# Minibinder designs against carboxymuconolactone decarboxylase

The target is a bacterial carboxymuconolactone decarboxylase.

Target sequence: MAIAGTQAARRKPMAENDELRDKALEVMVQLFGGGVKGEAMPARELAPEFFELASTFCFGGFWARPGLDLRSRSLCTVAQLAALGRSDELKIHLQGALNLGVSREELLEVLMQTSQYTGIPAAVAALNAAAEVLAPA

Starting binder sequence: DKFQKLLEAMADIMENDGNEEKIEKIFKEIRKLFKKFMKEKGLSSDKITDKIFKKVVRLLAKLYEKRKDKGDDKVLKESIDSLVFILQLNV

Backbone model:
């Protein structure tokens, strides 16, 4: 019998890049550890390597870069998702921004400001989605 | 919530005496909750290594302690959903 564990241990460098994954995990805990507005992803069963690569790339490769702090990156991400009409991802990142200490009022300002370059209908859609996360108790 | 109480217990041990035997018992309990929750959702946890699982749990415990000390009520709302979401993305 071939030693399957040994063959698995020689697999892709991405699985062996502990430093990048550690950075991604630290970012993800800060963003999502205080609460999350996302569902578990059954699609992980279909393509587990994709989700590992995507999360490591996104959070370890860019969010963890020192040139901009997490709070600022979160504000940029919220604005970007609002502009793209990505309501599910927007809700996830609105909660993430709250977990980082961004205020409800600050997030509303970001969403309202998107109207100037994305149009009022897109900003209204983003505000409607945001009501599920930012509404008072 | 049982998960938040387990995280609080782990954070306390990590900060005070660092007893690895006690920490391992808490990992065992958290893993049990995690597997039960994944099963109820119809999800497999087979690809999540013990190393990654423990690393995320320790990070969550540190976050909980920081936020509890500041009196931030948001700390008290941590749930197993956060653990599952993070591990699923790593996924």

Every structure and outcome here comes from a computed prediction of the interface, and no affinity has been measured.

Design 1. One would expect the p.Leu60Thr/p.Arg67Asp/p.Asp81Asn/p.Leu89Ile variant to bind more weakly than the reference, the best design so far and for now the starting binder. (Residues are the binder's unless assigned to the target.) In helix 3, Thr60 gives up leucine's contact with target Gly33, and Asp67 loses arginine's hydrogen bond to the target Asn99 backbone. In helix 4, Asn81 stays marginal, while Ile89 keeps target Met28 and Ser55 and adds target Arg44. The helix 3 losses are plausible causes, though neither is isolated.

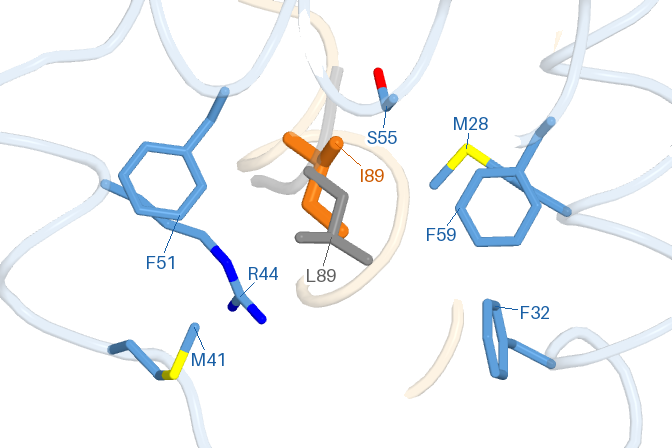
The p.Leu89Ile swap near target Met28, Arg44 and Ser55, with the old side chain gray, the new one orange and target residues blue. Here and below, any dashes link polar atoms that lie close in one sampled model; some don't hold up in repeat predictions, and the text doesn't count them.

Design 2. Grafting p.Leu43Pro/p.Leu63Val onto the reference is predicted to loosen its grip greatly. Leu43, in a loop, only grazes target Ala40 and Glu45, while Leu63 in helix 3 rests against target Val29 and Gly33. The variant cannot be placed reliably, so its contacts are unknown. Proline may constrain the loop, or the shorter valine may fall short of the target.

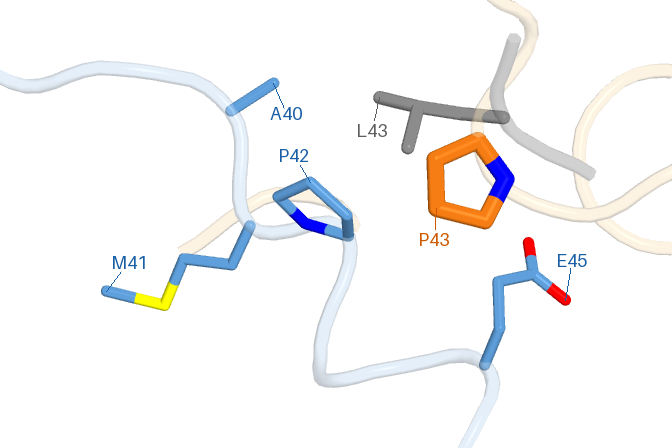
The p.Leu43Pro swap laid onto the earlier pose, near target Ala40, Met41, Pro42 and Glu45.

Design 3. Benchmarked against the reference, p.Val56Phe ranks far lower for predicted binding. Val56 in helix 3 makes a hydrophobic contact with target Leu25, and phenylalanine leaves no dependable model of the complex. The space probably suits a compact side chain and cannot take an aromatic ring.

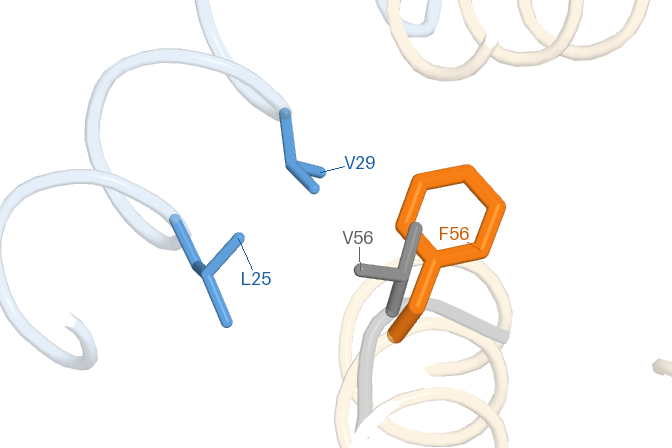
The p.Val56Phe swap laid onto the earlier pose, beside target Leu25 and Val29.

Design 4. After p.Ser82Trp, the binder shows a large predicted loss in affinity relative to the reference. Ser82 in helix 4 lies against target Gly33 and hydrogen-bonds to the target Phe32 backbone. With tryptophan, the binding pose becomes uncertain. A small hydroxyl can approach this glycine-rich target loop closely, whereas an indole probably crowds it.

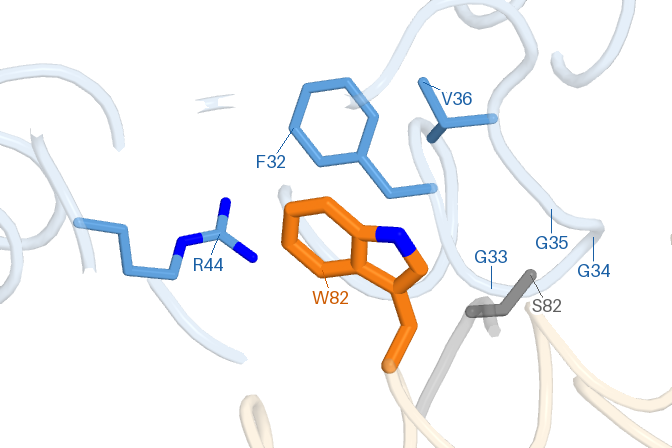
The p.Ser82Trp swap with target residues Phe32 to Val36 and Arg44.

Design 5. One would expect p.Glu78Ser to bind more tightly than the reference. Glu78, in a loop, simply leans on target Gly33, whereas serine hydrogen-bonds to that residue's backbone. Glycine leaves its backbone accessible, which likely favors a short polar partner. Nearby, Leu76 takes up contact with target Gly33 as Leu60 and Leu63 release it, and Leu63 gains target Gln30. Gln88 also gains a backbone hydrogen bond to target Arg44. This variant becomes the reference.

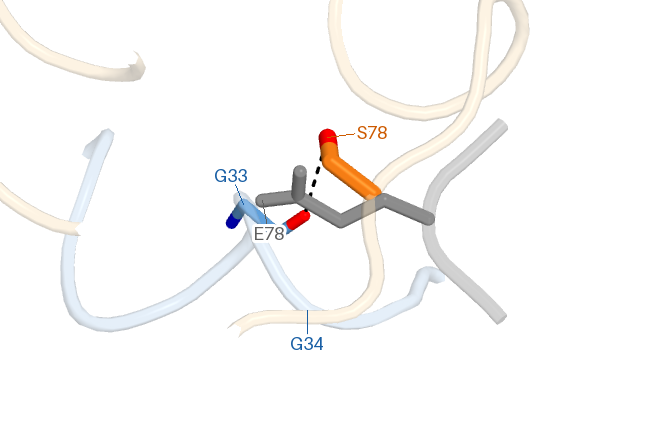
The p.Glu78Ser swap beside target Gly33 and Gly34.

Design 6. Grafting p.Ile52Val/p.Ser79Asn onto the reference leaves its predicted grip about unchanged. Shortening residue 52 in helix 3 reduces its contact with target Arg21 to a graze, and loop residue 79 loses its faint touch on target Gly33. Meanwhile, Asn90 picks up target Arg21 and a hydrogen bond to target Ser55, and Leu60 regains target Gly33. These gains may offset the losses. The reference stays.

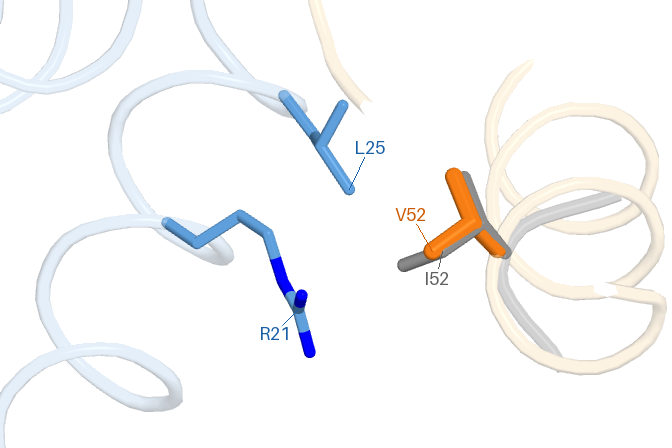
The p.Ile52Val swap near target Arg21 and Leu25.

Design 7. Benchmarked against the reference, p.Ile52Pro/p.Lys55Arg ranks about equally for predicted binding. Pro52 withdraws from target Arg21. In the same helix, Arg55 keeps lysine's salt bridge to target Asp22 and adds target Glu26, but no longer lies against target Leu25. Asn90 gains hydrogen bonds to target Arg21. New polar contacts seem to balance lost packing, and neither swap is kept.

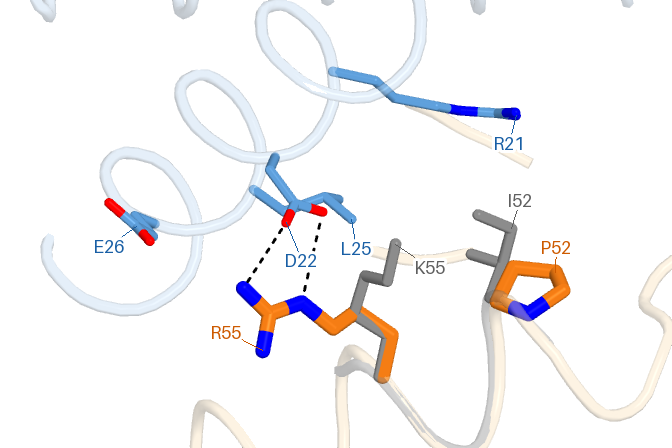
The p.Ile52Pro/p.Lys55Arg swaps with target Arg21, Asp22, Leu25 and Glu26.

Design 8. After p.Ile52Val/p.Asn90Ala, the binder shows a predicted gain in affinity over the reference. Val52 again only brushes target Arg21. Asn90, at the end of helix 4, has no lasting contact in the reference, but Ala90 nestles against target Met28 and its backbone hydrogen-bonds to target Arg21. Leu89 adds target Phe32, and Val91 a backbone hydrogen bond to target Arg44. A small nonpolar residue may seat the helix end better, although alanine is not tested alone. Both swaps enter the reference.

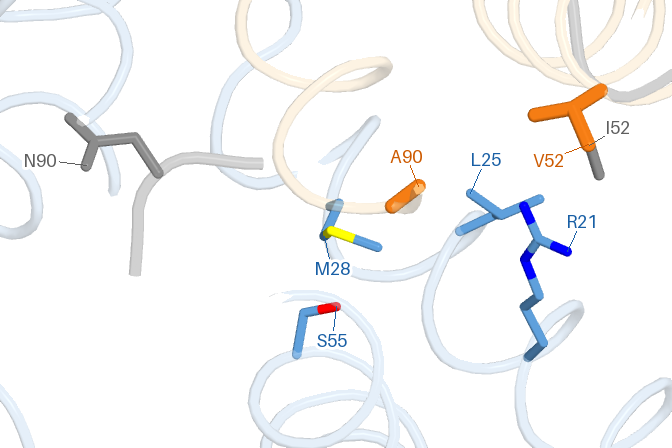
The p.Ile52Val/p.Asn90Ala swaps, with the old binder laid onto the new pose, near target Arg21, Leu25, Met28 and Ser55.

Design 9. One would expect p.Leu63Tyr/p.Gln88Trp to bind far more weakly than the reference. Tyr63 keeps target Val29 and Gln30, adds target Gly33 and Gly34, and hydrogen-bonds to the target Asn99 backbone. Trp88 in helix 4 keeps target Arg44 and adds target Glu45. However, Leu89 loses target Phe32 and Phe59, and Ala90 loses its bond to target Arg21. The bulky rings may gain their own contacts by lifting helix 4 off the hydrophobic surface.

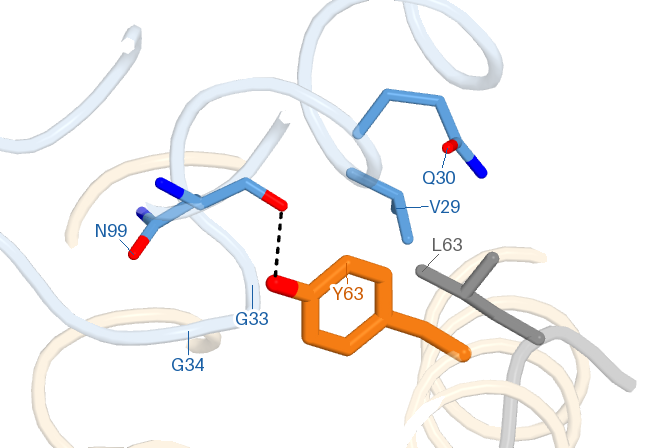
The p.Leu63Tyr swap with target Val29, Gln30, Gly33, Gly34 and Asn99.

Design 10. Grafting p.Leu60Met/p.Lys77Glu onto the reference is predicted to loosen its grip. Met60 retains target Val29 but not target Gly33, and Leu63 loses target Gln30. Loop residue 77 only skims the target's glycines with either charge. The modest loss of helix 3 packing or the charge reversal could be responsible.

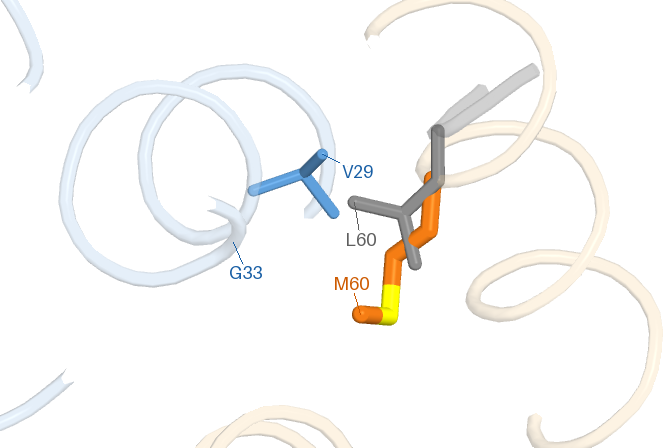
The p.Leu60Met swap near target Val29 and Gly33.

Design 11. Benchmarked against the reference, p.Ile23Leu ranks lower for predicted binding. Residue 23 in helix 2 has no persistent target contact in either form. Even so, Leu63 shifts from target Gln30 to Gly33, and Leu89 loses target Phe59. The effect is presumably indirect, perhaps through the packing of the binder's own helices.

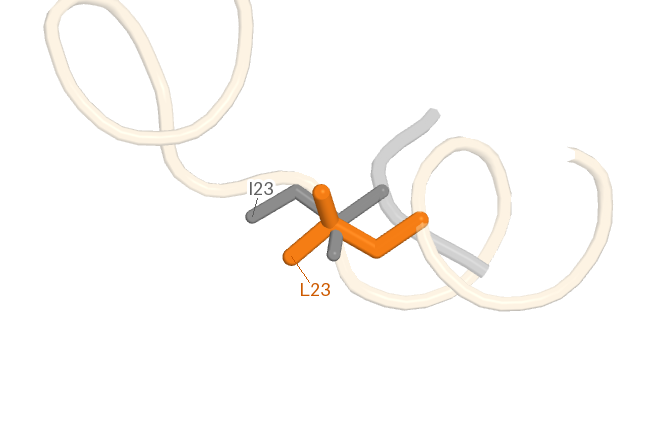
The p.Ile23Leu swap, with no target residue close enough to be drawn.

Design 12. After p.Val56Ala/p.Arg67Tyr/p.Leu76Ala/p.Val91Gly, the binder shows a predicted loss in affinity relative to the reference. Ala56 hardly reaches target Leu25, Tyr67 drops the hydrogen bond to target Asn99, and Ala76 leaves target Gly33. The C-terminal Gly91 keeps the backbone bond to target Arg44. The Lys55 salt bridge and Ser78 hydrogen bond also disappear. Trimming hydrophobic side chains probably contributes, but the losses cannot be separated.

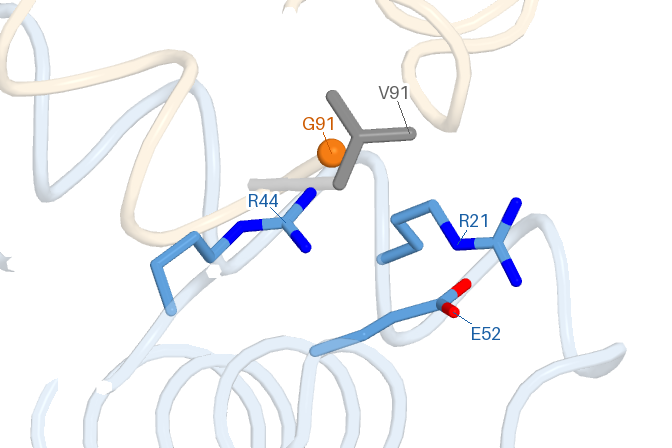
The p.Val91Gly swap near target Arg21, Arg44 and Glu52.

Design 13. One would expect p.Ser79Thr to bind more weakly than the reference. The loop's slight contact with target Gly33 at this position disappears, and Leu89 loses target Phe59. Asparagine gives up the same slight contact in design 6 without a net cost, so that loss is a poor explanation. Threonine's branching may instead disturb the approach to helix 4.

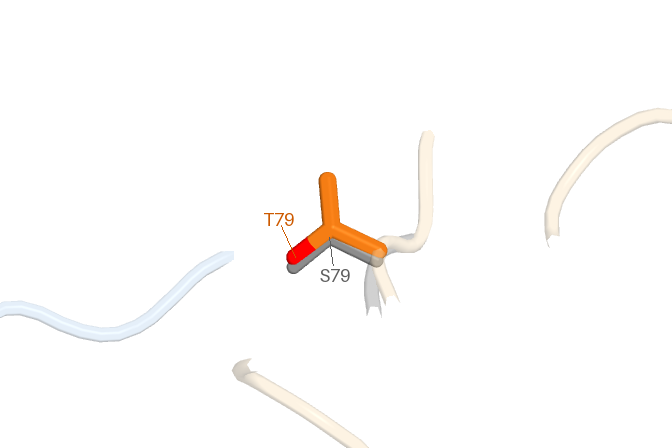
The p.Ser79Thr swap, with no target residue within drawing range.

Design 14. Grafting p.Lys77Phe/p.Gln88Glu onto the reference is predicted to loosen its grip. Phe77 skims target Gly33 to Gly35 just as lysine does. Glu88 preserves glutamine's contacts with target Arg44 and adds a salt bridge to it. The contacts do not explain the result, and the new charge pair is evidently not enough to carry this variant.

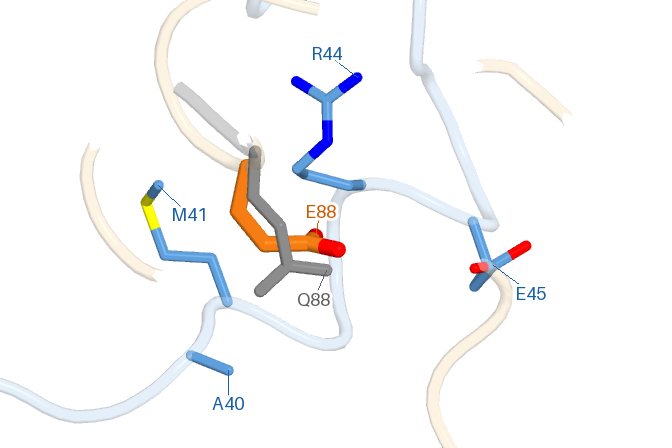
The p.Gln88Glu swap with target Ala40, Met41, Arg44 and Glu45.

Design 15. Benchmarked against the reference, p.Glu8Asp/p.Asn16Ala/p.Leu60Met/p.Arg67Tyr ranks far lower for predicted binding. Residues 8 and 16 in helix 1 stay clear of the target, and Met60 preserves leucine's contacts. Tyr67 only brushes target Asn99, without a hydrogen bond. Ser78 loses its bond to target Gly33, Leu63 loses target Gln30, and Leu89 loses target Phe59. These losses probably accumulate, and the helix 1 swaps may also affect the fold.

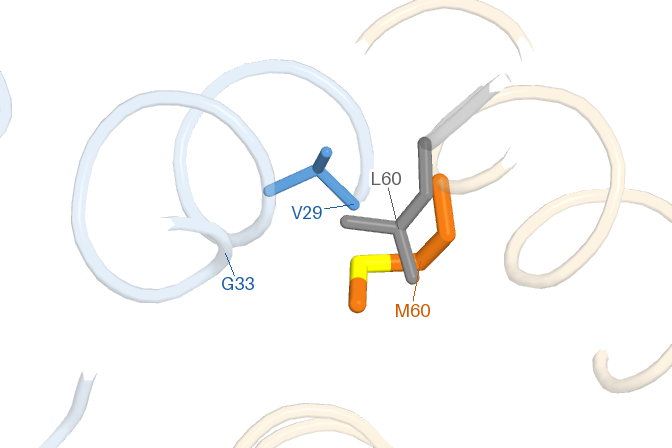
The p.Leu60Met swap beside target Val29 and Gly33.

Design 16. After p.Lys47Thr/p.Leu59Asn/p.Lys77Gln/p.Ser82Lys, the binder shows a large predicted loss in affinity relative to the reference. No trustworthy pose emerges. In the reference, loop residue Lys47 meets target Pro48, Lys77 is peripheral, Leu59 in helix 3 covers target Leu25, Glu26 and Val29, and Ser82 bonds to the backbone of target Phe32 and Gly35. Making residue 59 polar and enlarging residue 82 are the likeliest causes, the latter echoing design 4.

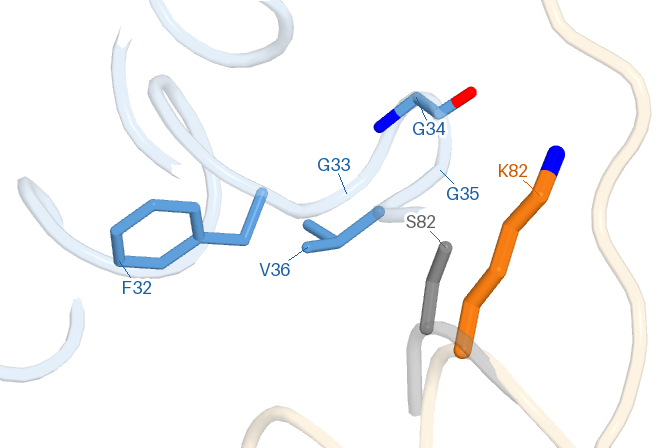
The p.Ser82Lys swap with target residues Phe32 to Val36.

Design 17. One would expect p.Arg67Tyr to bind more weakly than the reference. The hydrogen bond to the target Asn99 backbone goes, and tyrosine finds no stable substitute. Phe85 gains target Gly38, while Leu89 loses target Phe59. This isolates a swap shared by designs 12 and 15. Arginine's long, flexible hydrogen-bond donor seems to suit this spot better than tyrosine or the aspartate of design 1.

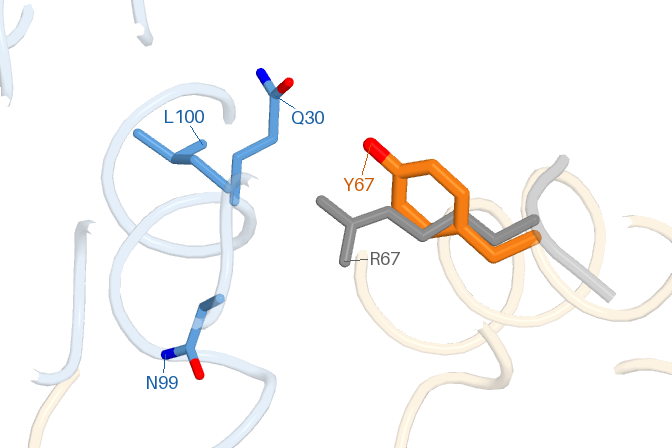
The p.Arg67Tyr swap near target Gln30, Asn99 and Leu100.

Design 18. Grafting p.Leu43Ile/p.Leu60Met/p.Leu63Gln/p.Val91Gly onto the reference is predicted to improve its grip. Ile43 settles against target Ala40, where leucine has no lasting contact. Gln63 keeps target Val29 and Gln30 and adds a hydrogen bond to the target Val29 backbone. Met60 touches only target Val29, and Gly91 trades its bond to target Arg44 for glancing contacts. Phe37, Leu76 and Asp81 gain target Gly38, Asn99 and Lys37, respectively, while Ser82 loses its bonds to target Phe32 and Gly35. Met60 and Gly91 also occur in lower-ranked designs, so Ile43 and Gln63 are the more plausible contributors, though neither is isolated. All four swaps are kept.

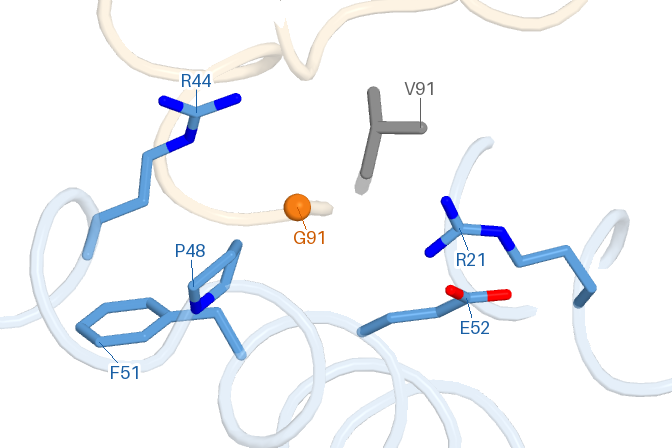
The p.Val91Gly swap with target Arg21, Arg44, Pro48, Phe51 and Glu52.

Design 18 is the best overall, with a confidently modelled interface and predicted binding far above that of the starting binder. It carries p.Leu43Ile/p.Ile52Val/p.Leu60Met/p.Leu63Gln/p.Glu78Ser/p.Asn90Ala/p.Val91Gly.

Final binder sequence: DKFQKLLEAMADIMENDGNEEKIEKIFKEIRKLFKKFMKEKGISSDKITDKVFKKVVRLMAKQYEKRKDKGDDKVLKSSIDSLVFILQLAG

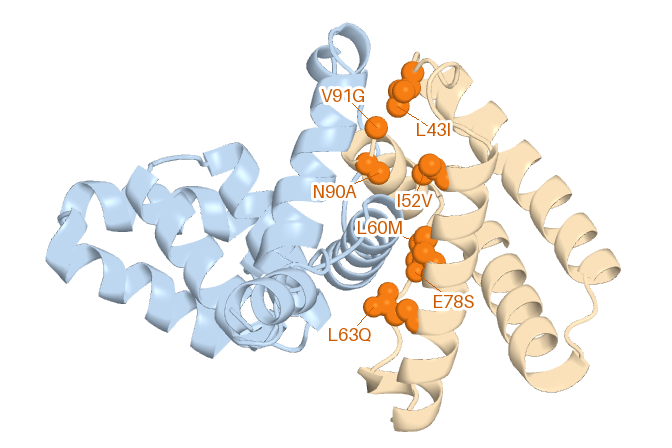
The whole final complex, with the target pale blue, the binder pale orange and side chains that differ from the start as orange spheres.

The predictions favor a hydrophobic face on binder helices 3 and 4 that covers target Leu25, Met28, Val29 and Phe32. Val56, Leu59, Met60, Phe85, Ile86, Leu89 and a small Ala90 supply it. Leu89 also reaches target Phe59, a contact lost in several lower-ranked designs.

Around that face, they favor polar side chains that reach the target backbone: small serines at 78 and 82 for target Gly33, glutamine at 63 for target Val29, and arginine at 67 for target Asn99. Lys55 pairs with target Asp22, Gln88 engages target Glu39, Met41 and Arg44, and Ile43 meets target Ala40. Position 52 appears tolerant.

They disfavor bulk at 56 and 82, aromatic rings at 63 and 88 together, and tyrosine at 67. Even conservative swaps with little or no target contact, as at 23 and 79, can lower predicted binding, and extra contacts do not by themselves predict a tighter complex.